Mutational analysis of a nanobody against a Xanthomonas Imm1 family immunity protein

The target was an Imm1 family immunity protein from Xanthomonas: MQGNMIKAIEEVRQGAFAKSFDFDVESLDQCLDAVRRMNGGDRTLISFSVDGLSIMVGGGDGQYVVTMESDELIVNVVNSSASGDEFVEITVGGQACEYPDIYVVGLDQVEAALRHRIFNEEGQDVEYEVIPK

The starting binder was this nanobody, numbered sequentially along its chain: QVKLEESGGGLVQAGRSLRLSCAASEHISSLVSMGWFRQAPGKERESVAVIMFAQDSRSYADSVKGRFTISRDNAKKTLYLQMNSLKPEDTAVYYCAAKNSLFGPFDSWGQGTQVTVSS

Folding the sequences together gives this model.
């Protein structure tokens, strides 16, 4: 994959305080290396930005939420295997958040979404919910 | 710019309840997030409860979880904070805030409403 520089912002928490680390990534593998550092504890929030698209990945340790924003749309990655009847607690940015289970995805779905949305490559099917702003 | 106005604060005995309201000048469904923050004397402002509208996700500070409930009424352009089982340590100025960007800070703020919980 060839593309523009992707700006990543990774949050690491130390007690009550958070630090953000800005860095550039150029490949899907580099994006996934950052996502794999997420642990559901002190590393629970990373964003990627490229060409007017911003992507938030929250959570870690096998449970993630993925939300994307452009000038016109908010797009959620949806877990088609979820019942739709439950809430899941996911820590995002150091805050325990209750999410409908339809938004809680695994690492494979994070990878597929990043591949599709940033690198314009086809792969595993990903379901999205598209919300006009 | 959305304009926000809090109401419902006051003096209340510990163990009792209050309901805060935040009236917005625009439809809140066009916002990405709204929340309640508080600042006690000599302390930094802290998040109390936040709702992300697109995911219908809600978060609460550990100190209020199980006692406070954030909710909304889109038709009335109003955000609520139901505060039950109030404690003296909940004493603070409570602020309503909003943002319309996923990654930006909360950038629209109300003037605040004082909540004082007596023992």
């Amino acid at each position: 994959m060839q593309g523009n520089m992707i700006k990543a912002i990774e949050e690491v928490r130390q007690g009550a305080f958070a630090k953000s680390f800005d860095f550039d990534v150029e490949s899907l593998d580099q994006c996934l290396d950052a996502v794999r550092r997420m642990n559901g504890g002190d590393r629970t929030l990373i964003s990627f930005s490229v060409d007017g698209l911003s992507i938030m990945v929250g959570g870690g340790d096998g449970q993630y939420v993925v939300t994307m924003e452009s000038d016109e749309l908010i797009v959620n990655v949806v877990n088609s295997s979820a019942s739709g009847d439950e809430f899941v607690e996911i820590t995002v940015g150091g805050q325990a958040c209750e999410y409908p289970d339809i938004y809680v995805v695994g690492l494979d779905q994070v990878e597929a979404a990043l591949r599709h949305r940033i690198f314009n490559e086809e792969g595993q099917d990903v379901e999205y919910e598209v919300i006009p702003k | 710019q959305v304009k926000l106005e809090e109401s419902g604060g006051g003096l209340v005995q510990a163990g009792r309840s209050l309901r805060l309201s935040c009236a917005a000048s625009e439809h809140i469904s066009s916002l990405v997030s709204m929340g309640w923050f508080r600042q006690a004397p000599g302390k930094e402002r802290e998040s109390v409860a936040v709702i992300m509208f697109a995911q219908d996700s809600r978060s609460y500070a550990d100190s209020v979880k199980g006692r406070f409930t954030i909710s909304r009424d889109n038709a009335k352009k109003t955000l609520y904070l139901q505060m039950n089982s109030l404690k003296p340590e909940d004493t603070a100025v409570y602020y309503c805030a909003a943002k319309n960007s996923l990654f930006g800070p909360f950038d629209s703020w109300g003037q605040g409403t004082q909540v004082t919980v007596s023992s």

All structures and binding outcomes described here were computed, not measured.

The first variant carried Phe103Asp in the binder's CDR3, where the phenylalanine lay against target Ser47, Ser54, Ile55 and Met56. The mutation was expected to weaken the complex. No reliable binding mode emerged, possibly because a small, charged side chain could not replace the ring on this partly nonpolar surface.

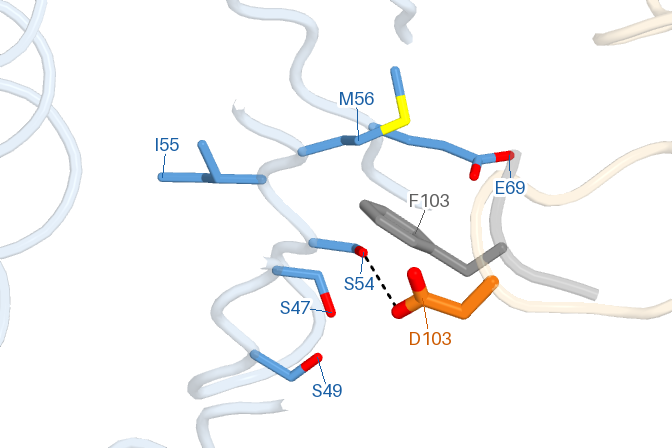
Phe103Asp near target Ser47, Ser54, Ile55 and Met56, with the old side chain gray, the new one orange and target residues blue. Only one of the repeated predictions is pictured each time, with dashes for its possible hydrogen bonds; the discussion ignores those that don't recur across predictions.

The second variant combined Val32Thr in CDR1 with Asp56Trp, Ser57Gly and Ser59Ile in CDR2. Binder Val32 and Asp56 only grazed the target, whereas Ser57 and Ser59 rested on target Tyr99 and Cys97, respectively. With these mutations, the binder was predicted to rank far below the starting design. It could not be placed confidently, and no single mutation could be blamed.

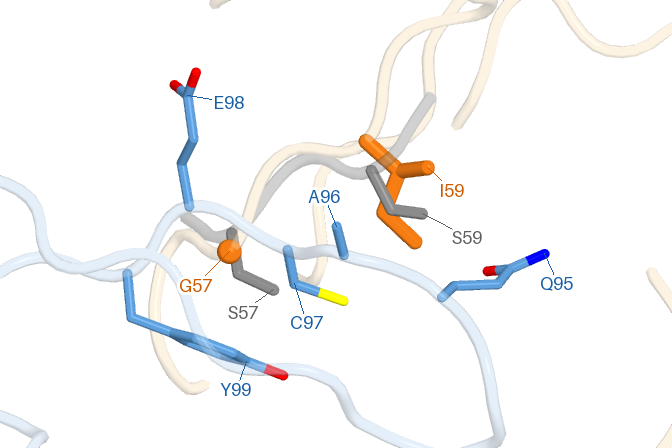
Ser59Ile and Ser57Gly beside target residues Gln95 to Tyr99.

Gln55Leu in CDR2 was next paired with Ser101Val in CDR3. Binder Gln55 hydrogen-bonded to target Thr67 and Asn76 and leaned on Tyr99 and Tyr103, while binder Ser101 brushed target Glu69. As a result of the pair, much predicted affinity was lost. The pose was uncertain, but removal of the glutamine's hydrogen-bonding amide was a plausible cause.

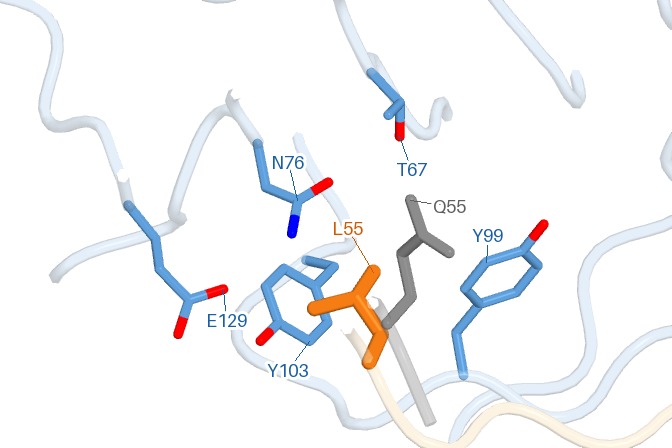
Gln55Leu, superimposed on the earlier pose, with target Thr67, Asn76, Tyr99 and Tyr103.

Gln55Asn shortened the same glutamine, and the accompanying Asp56Gly removed a side chain that skimmed target Phe87, Glu98 and Pro100. Compared with the starting design, this variant was predicted to reduce affinity. Binder Asn55 still met both target tyrosines but lacked the hydrogen bonds to Thr67 and Asn76, suggesting that its amide fell short.

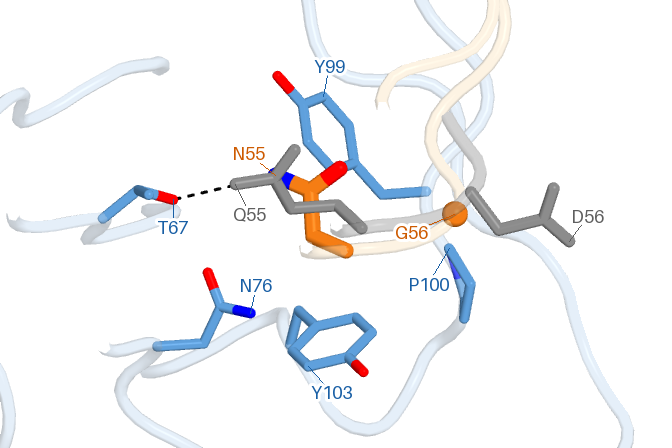
Gln55Asn and Asp56Gly with target Thr67, Asn76, Tyr99, Pro100 and Tyr103.

Gln55Asn was then combined with Ser33Ala, Phe53Ile and Asn100Arg. Binder Ser33 (CDR1) and Phe53 (CDR2) had no persistent target contact, and Asn100 (CDR3) lightly touched target Glu69 and Lys133. The combination likely made the nanobody a far looser binder than the starting design. No dependable pose was available to explain the loss.

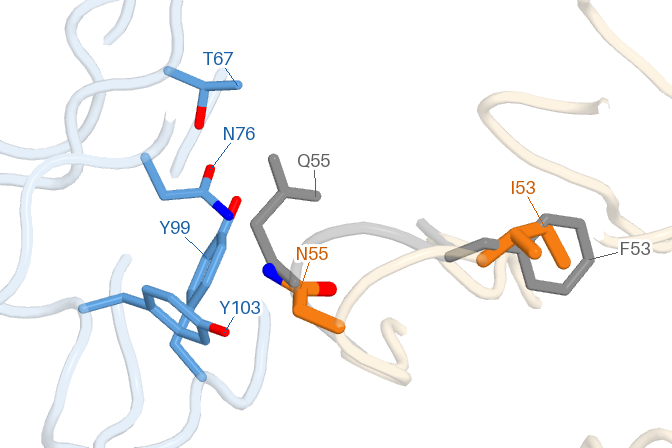
Gln55Asn and Phe53Ile, superimposed on the earlier pose, with target Thr67, Asn76, Tyr99 and Tyr103.

Ser57Ala removed the hydroxyl from a CDR2 residue resting on target Tyr99. It was expected to strengthen the complex, and the variant became the best design so far. Alanine kept the contact and, being small and nonpolar, perhaps suited the ring better. Binder Ser59 gained a hydrogen bond to the target Ala96 backbone, and binder Leu102 and Phe103 reached target Met56 and Ile9, respectively. Losses included the salt bridge from framework Lys65 to target Glu89.

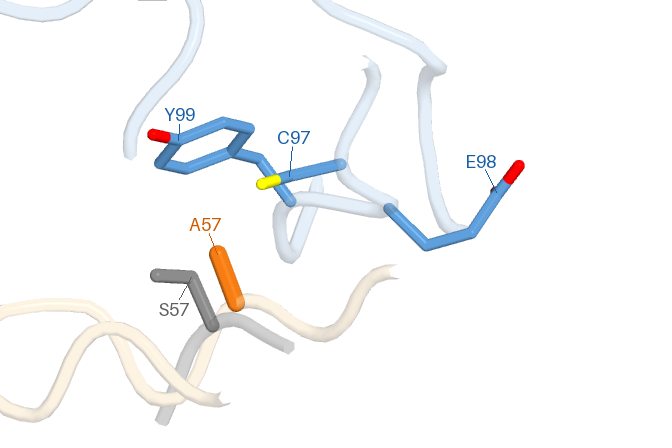
Ser57Ala beside target Cys97, Glu98 and Tyr99.

Ala57Ile enlarged the new side chain facing target Tyr99. With this mutation, the binder was predicted to rank far below the best design so far. No confident placement was found, and the branched side chain was probably too bulky for the space.

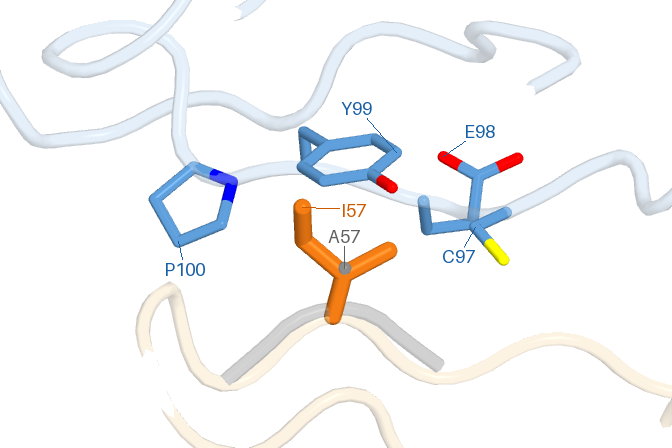
Ala57Ile, superimposed on the earlier pose, with target residues Cys97 to Pro100.

Met52Tyr, Phe53Ile, Gln55Asn and Asp56Gly were introduced together in CDR2. Binder Met52 grazed target Cys97 and Tyr99, and of the replaced residues only the hydrogen-bonding Gln55 was closely engaged. As a result, modelled affinity was lost. Asn55 again missed target Thr67 and Asn76, and binder Ala54 and Ser59 also lost hydrogen bonds, which may have outweighed new contacts from CDR3.

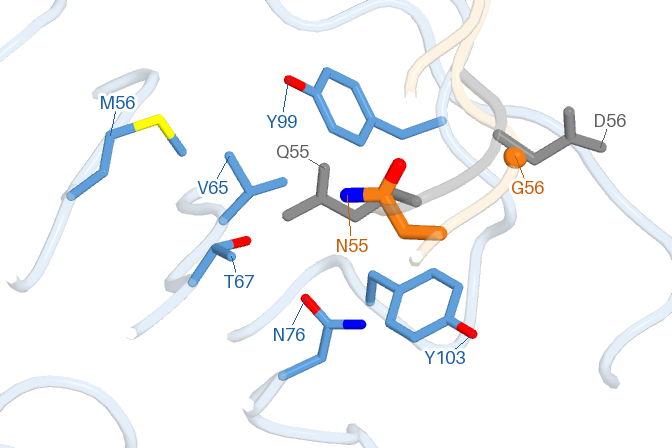
Gln55Asn and Asp56Gly with target Thr67, Asn76, Tyr99 and Tyr103.

Ser59Leu replaced a serine that lay against target Gln95 and Cys97 and hydrogen-bonded to Gln95 and the Ala96 backbone. Compared with the best design so far, it was predicted to reduce affinity sharply. Leucine retained only the packing against Gln95, and the pose shifted, suggesting that this site favored a compact polar group.

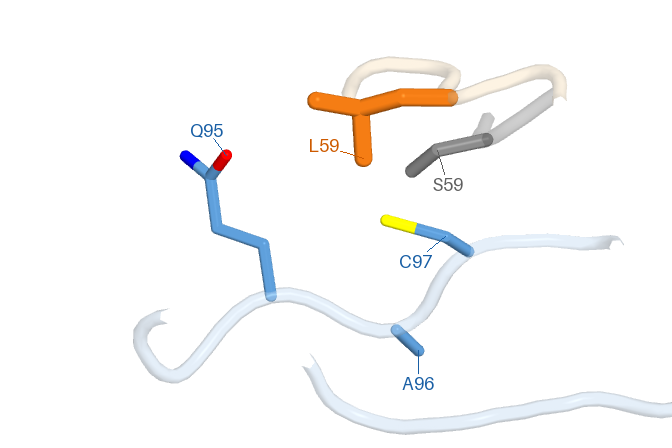
Ser59Leu beside target Gln95, Ala96 and Cys97.

Leu31Phe, at a CDR1 position without stable target contact, was paired with Ala57Ser, which restored the serine facing target Tyr99. The pair likely made the binder looser than the best design so far. Ser57 still met the tyrosine, but binder Ser59 lost its hydrogen bonds to target Gln95 and Ala96, consistent with undoing the alanine's benefit.

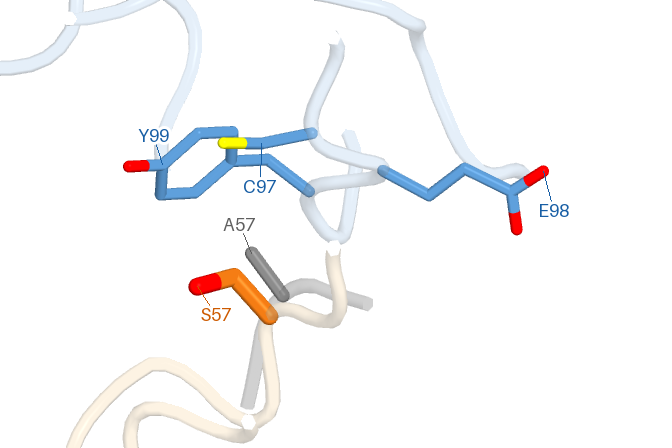
Ala57Ser beside target Cys97, Glu98 and Tyr99.

Ala57Ser was also tested with Ile28Leu, at another CDR1 position lacking steady contact. This variant was expected to weaken the complex. Ser57 stayed on target Tyr99, but the pose moved and binder Ser59 lost the same hydrogen bonds, pointing to the shared reversion as the probable cause.

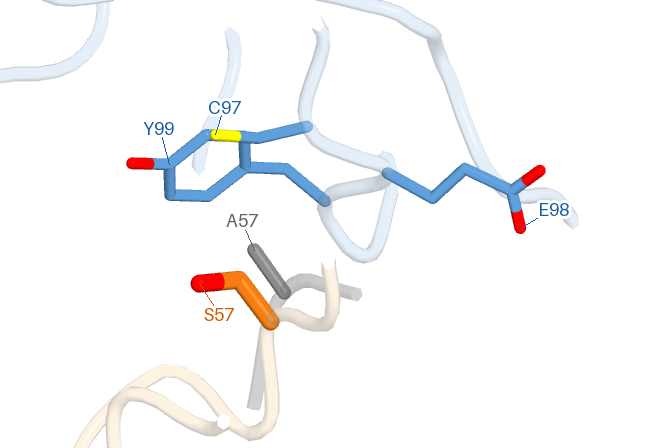
Ala57Ser with target residues Cys97 to Tyr99.

Val50His altered a CDR2 residue that only brushed target Gln95. With this mutation, the binder likely ranked below the best design so far. Histidine engaged Gln95 no more closely, while binder Ser59 lost its bond to target Ala96 and binder Phe103 left target Ile9. The larger side chain may have disturbed the fit.

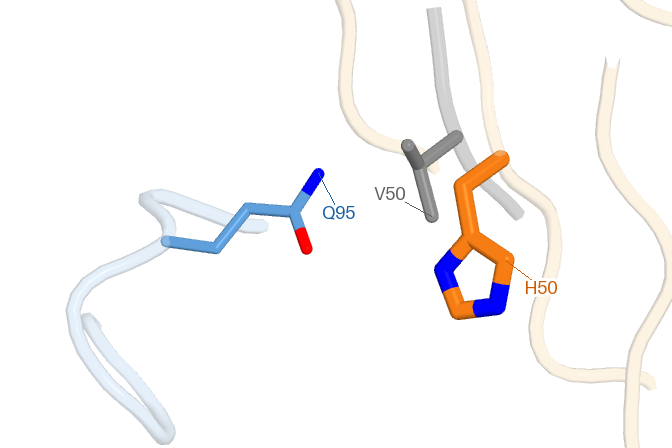
Val50His beside target Gln95.

Phe53Ile and Ala54Ser changed adjacent CDR2 residues. Binder Phe53 had no lasting target contact, and Ala54 formed a backbone hydrogen bond with target Asn76. The result was a large gain in predicted affinity, and both mutations were carried forward. Binder Ser54 hydrogen-bonded to Asn76, while Gln55 traded its own bond to that residue for packing. Binder Leu102 regained contact with target Thr67 and a backbone hydrogen bond to Glu69. The added hydroxyl plausibly suited the Asn76 amide, but neither mutation was tested alone.

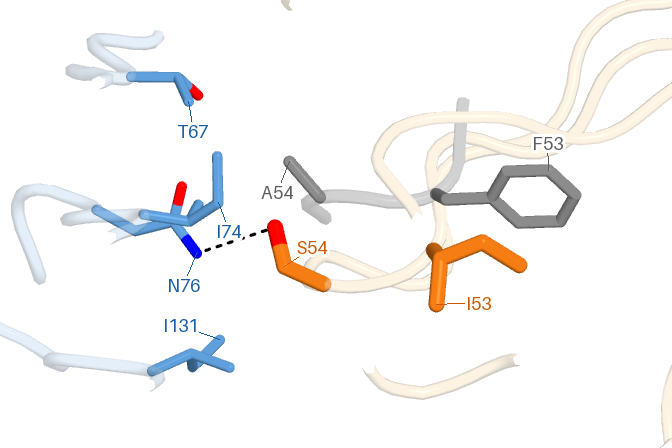
Ala54Ser and Phe53Ile with target Thr67, Ile74, Asn76 and Ile131.

The next variant combined Ser29His in CDR1 with Asp56Asn, Leu102Gly and Phe103Asn. Binder Ser29 and Asp56 made only glancing contacts, but Leu102 lay against target Met56, Thr67 and Glu69, and binder Phe103 covered the patch around target Ser47. These mutations likely made the binder far looser than the best design so far. Neither Gly102 nor Asn103 held any steady contact, so lost hydrophobic packing in CDR3 was the probable cause.

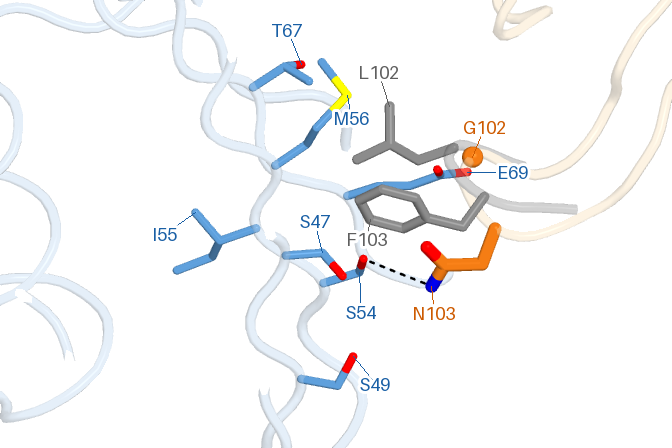
Phe103Asn and Leu102Gly with target Ser47, Ser54, Ile55, Met56, Thr67 and Glu69.

Gln55Leu and Phe103Thr together replaced the glutamine bonded to target Thr67 and the ring covering target Ser47, Ser54, Ile55 and Met56. They were expected to weaken the complex greatly. Binder Leu55 preserved the packing but not the hydrogen bond, and Thr103 scarcely reached target Ser47. Both losses may have contributed.

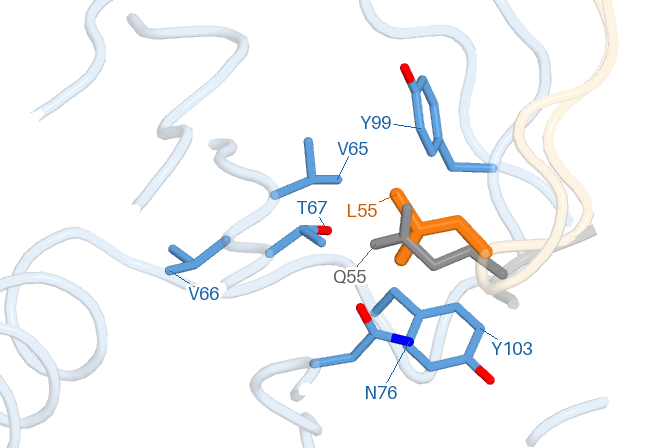
Gln55Leu with target Val65, Thr67, Asn76, Tyr99 and Tyr103.

Ile28Leu, Ser59Asp, Asn100Arg and Gly104Ser were then made together. Binder Ser59 rested on target Cys97 and binder Asn100 had a backbone hydrogen bond to target Lys133, whereas Ile28 and Gly104 (CDR3) lacked stable contacts. With these mutations, the binder was predicted to rank above the best design so far, and all were kept. Of the new residues, only Asp59 steadily engaged the target, hydrogen-bonding to Gln95 and lying against Ala96 and Cys97. Binder Val50 and Met52 settled onto the same segment, although Leu102 lost its packing on target Thr67 and its bond to Glu69. The short carboxylate may have suited the Gln95 amide, but its effect was not isolated.

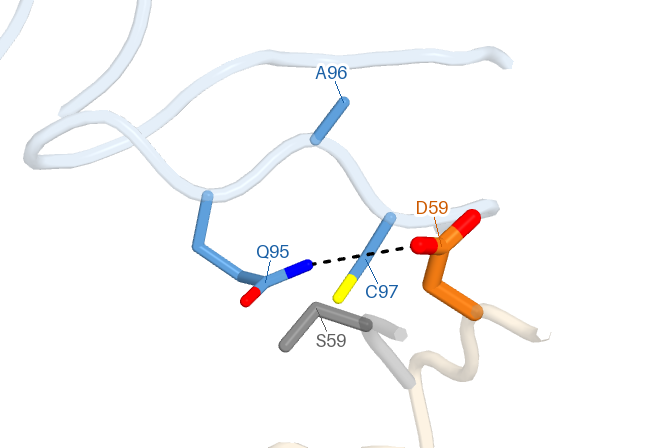
Ser59Asp beside target Gln95, Ala96 and Cys97.

This variant was the best overall and was predicted to bind far better than the starting design, with a confidently modelled interface. It carried Ile28Leu, Phe53Ile, Ala54Ser, Ser57Ala, Ser59Asp, Asn100Arg and Gly104Ser: QVKLEESGGGLVQAGRSLRLSCAASEHLSSLVSMGWFRQAPGKERESVAVIMISQDARDYADSVKGRFTISRDNAKKTLYLQMNSLKPEDTAVYYCAAKRSLFSPFDSWGQGTQVTVSS

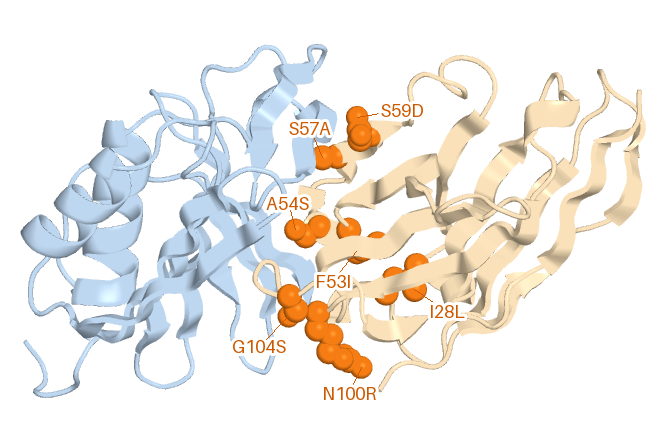
The final complex, with the target pale blue, the binder pale orange and side chains that differ from the start as orange spheres.

Overall, the predictions favored a closely fitted, largely polar CDR2 and a hydrophobic CDR3 tip. In CDR2, they favored glutamine at position 55, long enough to hydrogen-bond to target Thr67 and Asn76 while lying against Val65, Tyr99 and Tyr103. They preferred alanine at binder position 57 against target Tyr99, beside the backbone pairing of binder Arg58 with target Glu98. Small hydrogen-bonding residues at binder positions 54 and 59, facing target Asn76 and Gln95, accompanied further gains, though only in combined variants. In CDR3, Leu102 finally rested on target Leu45, Met56 and Val92, and Phe103 on target Ile9, Glu11, Leu45, Ile46 and Ser47. The predictions disfavored histidine at binder position 50 and bulky aliphatic residues at 57 or 59, as well as variants that shortened Gln55, removed its amide, or placed small or polar residues at 102 and 103.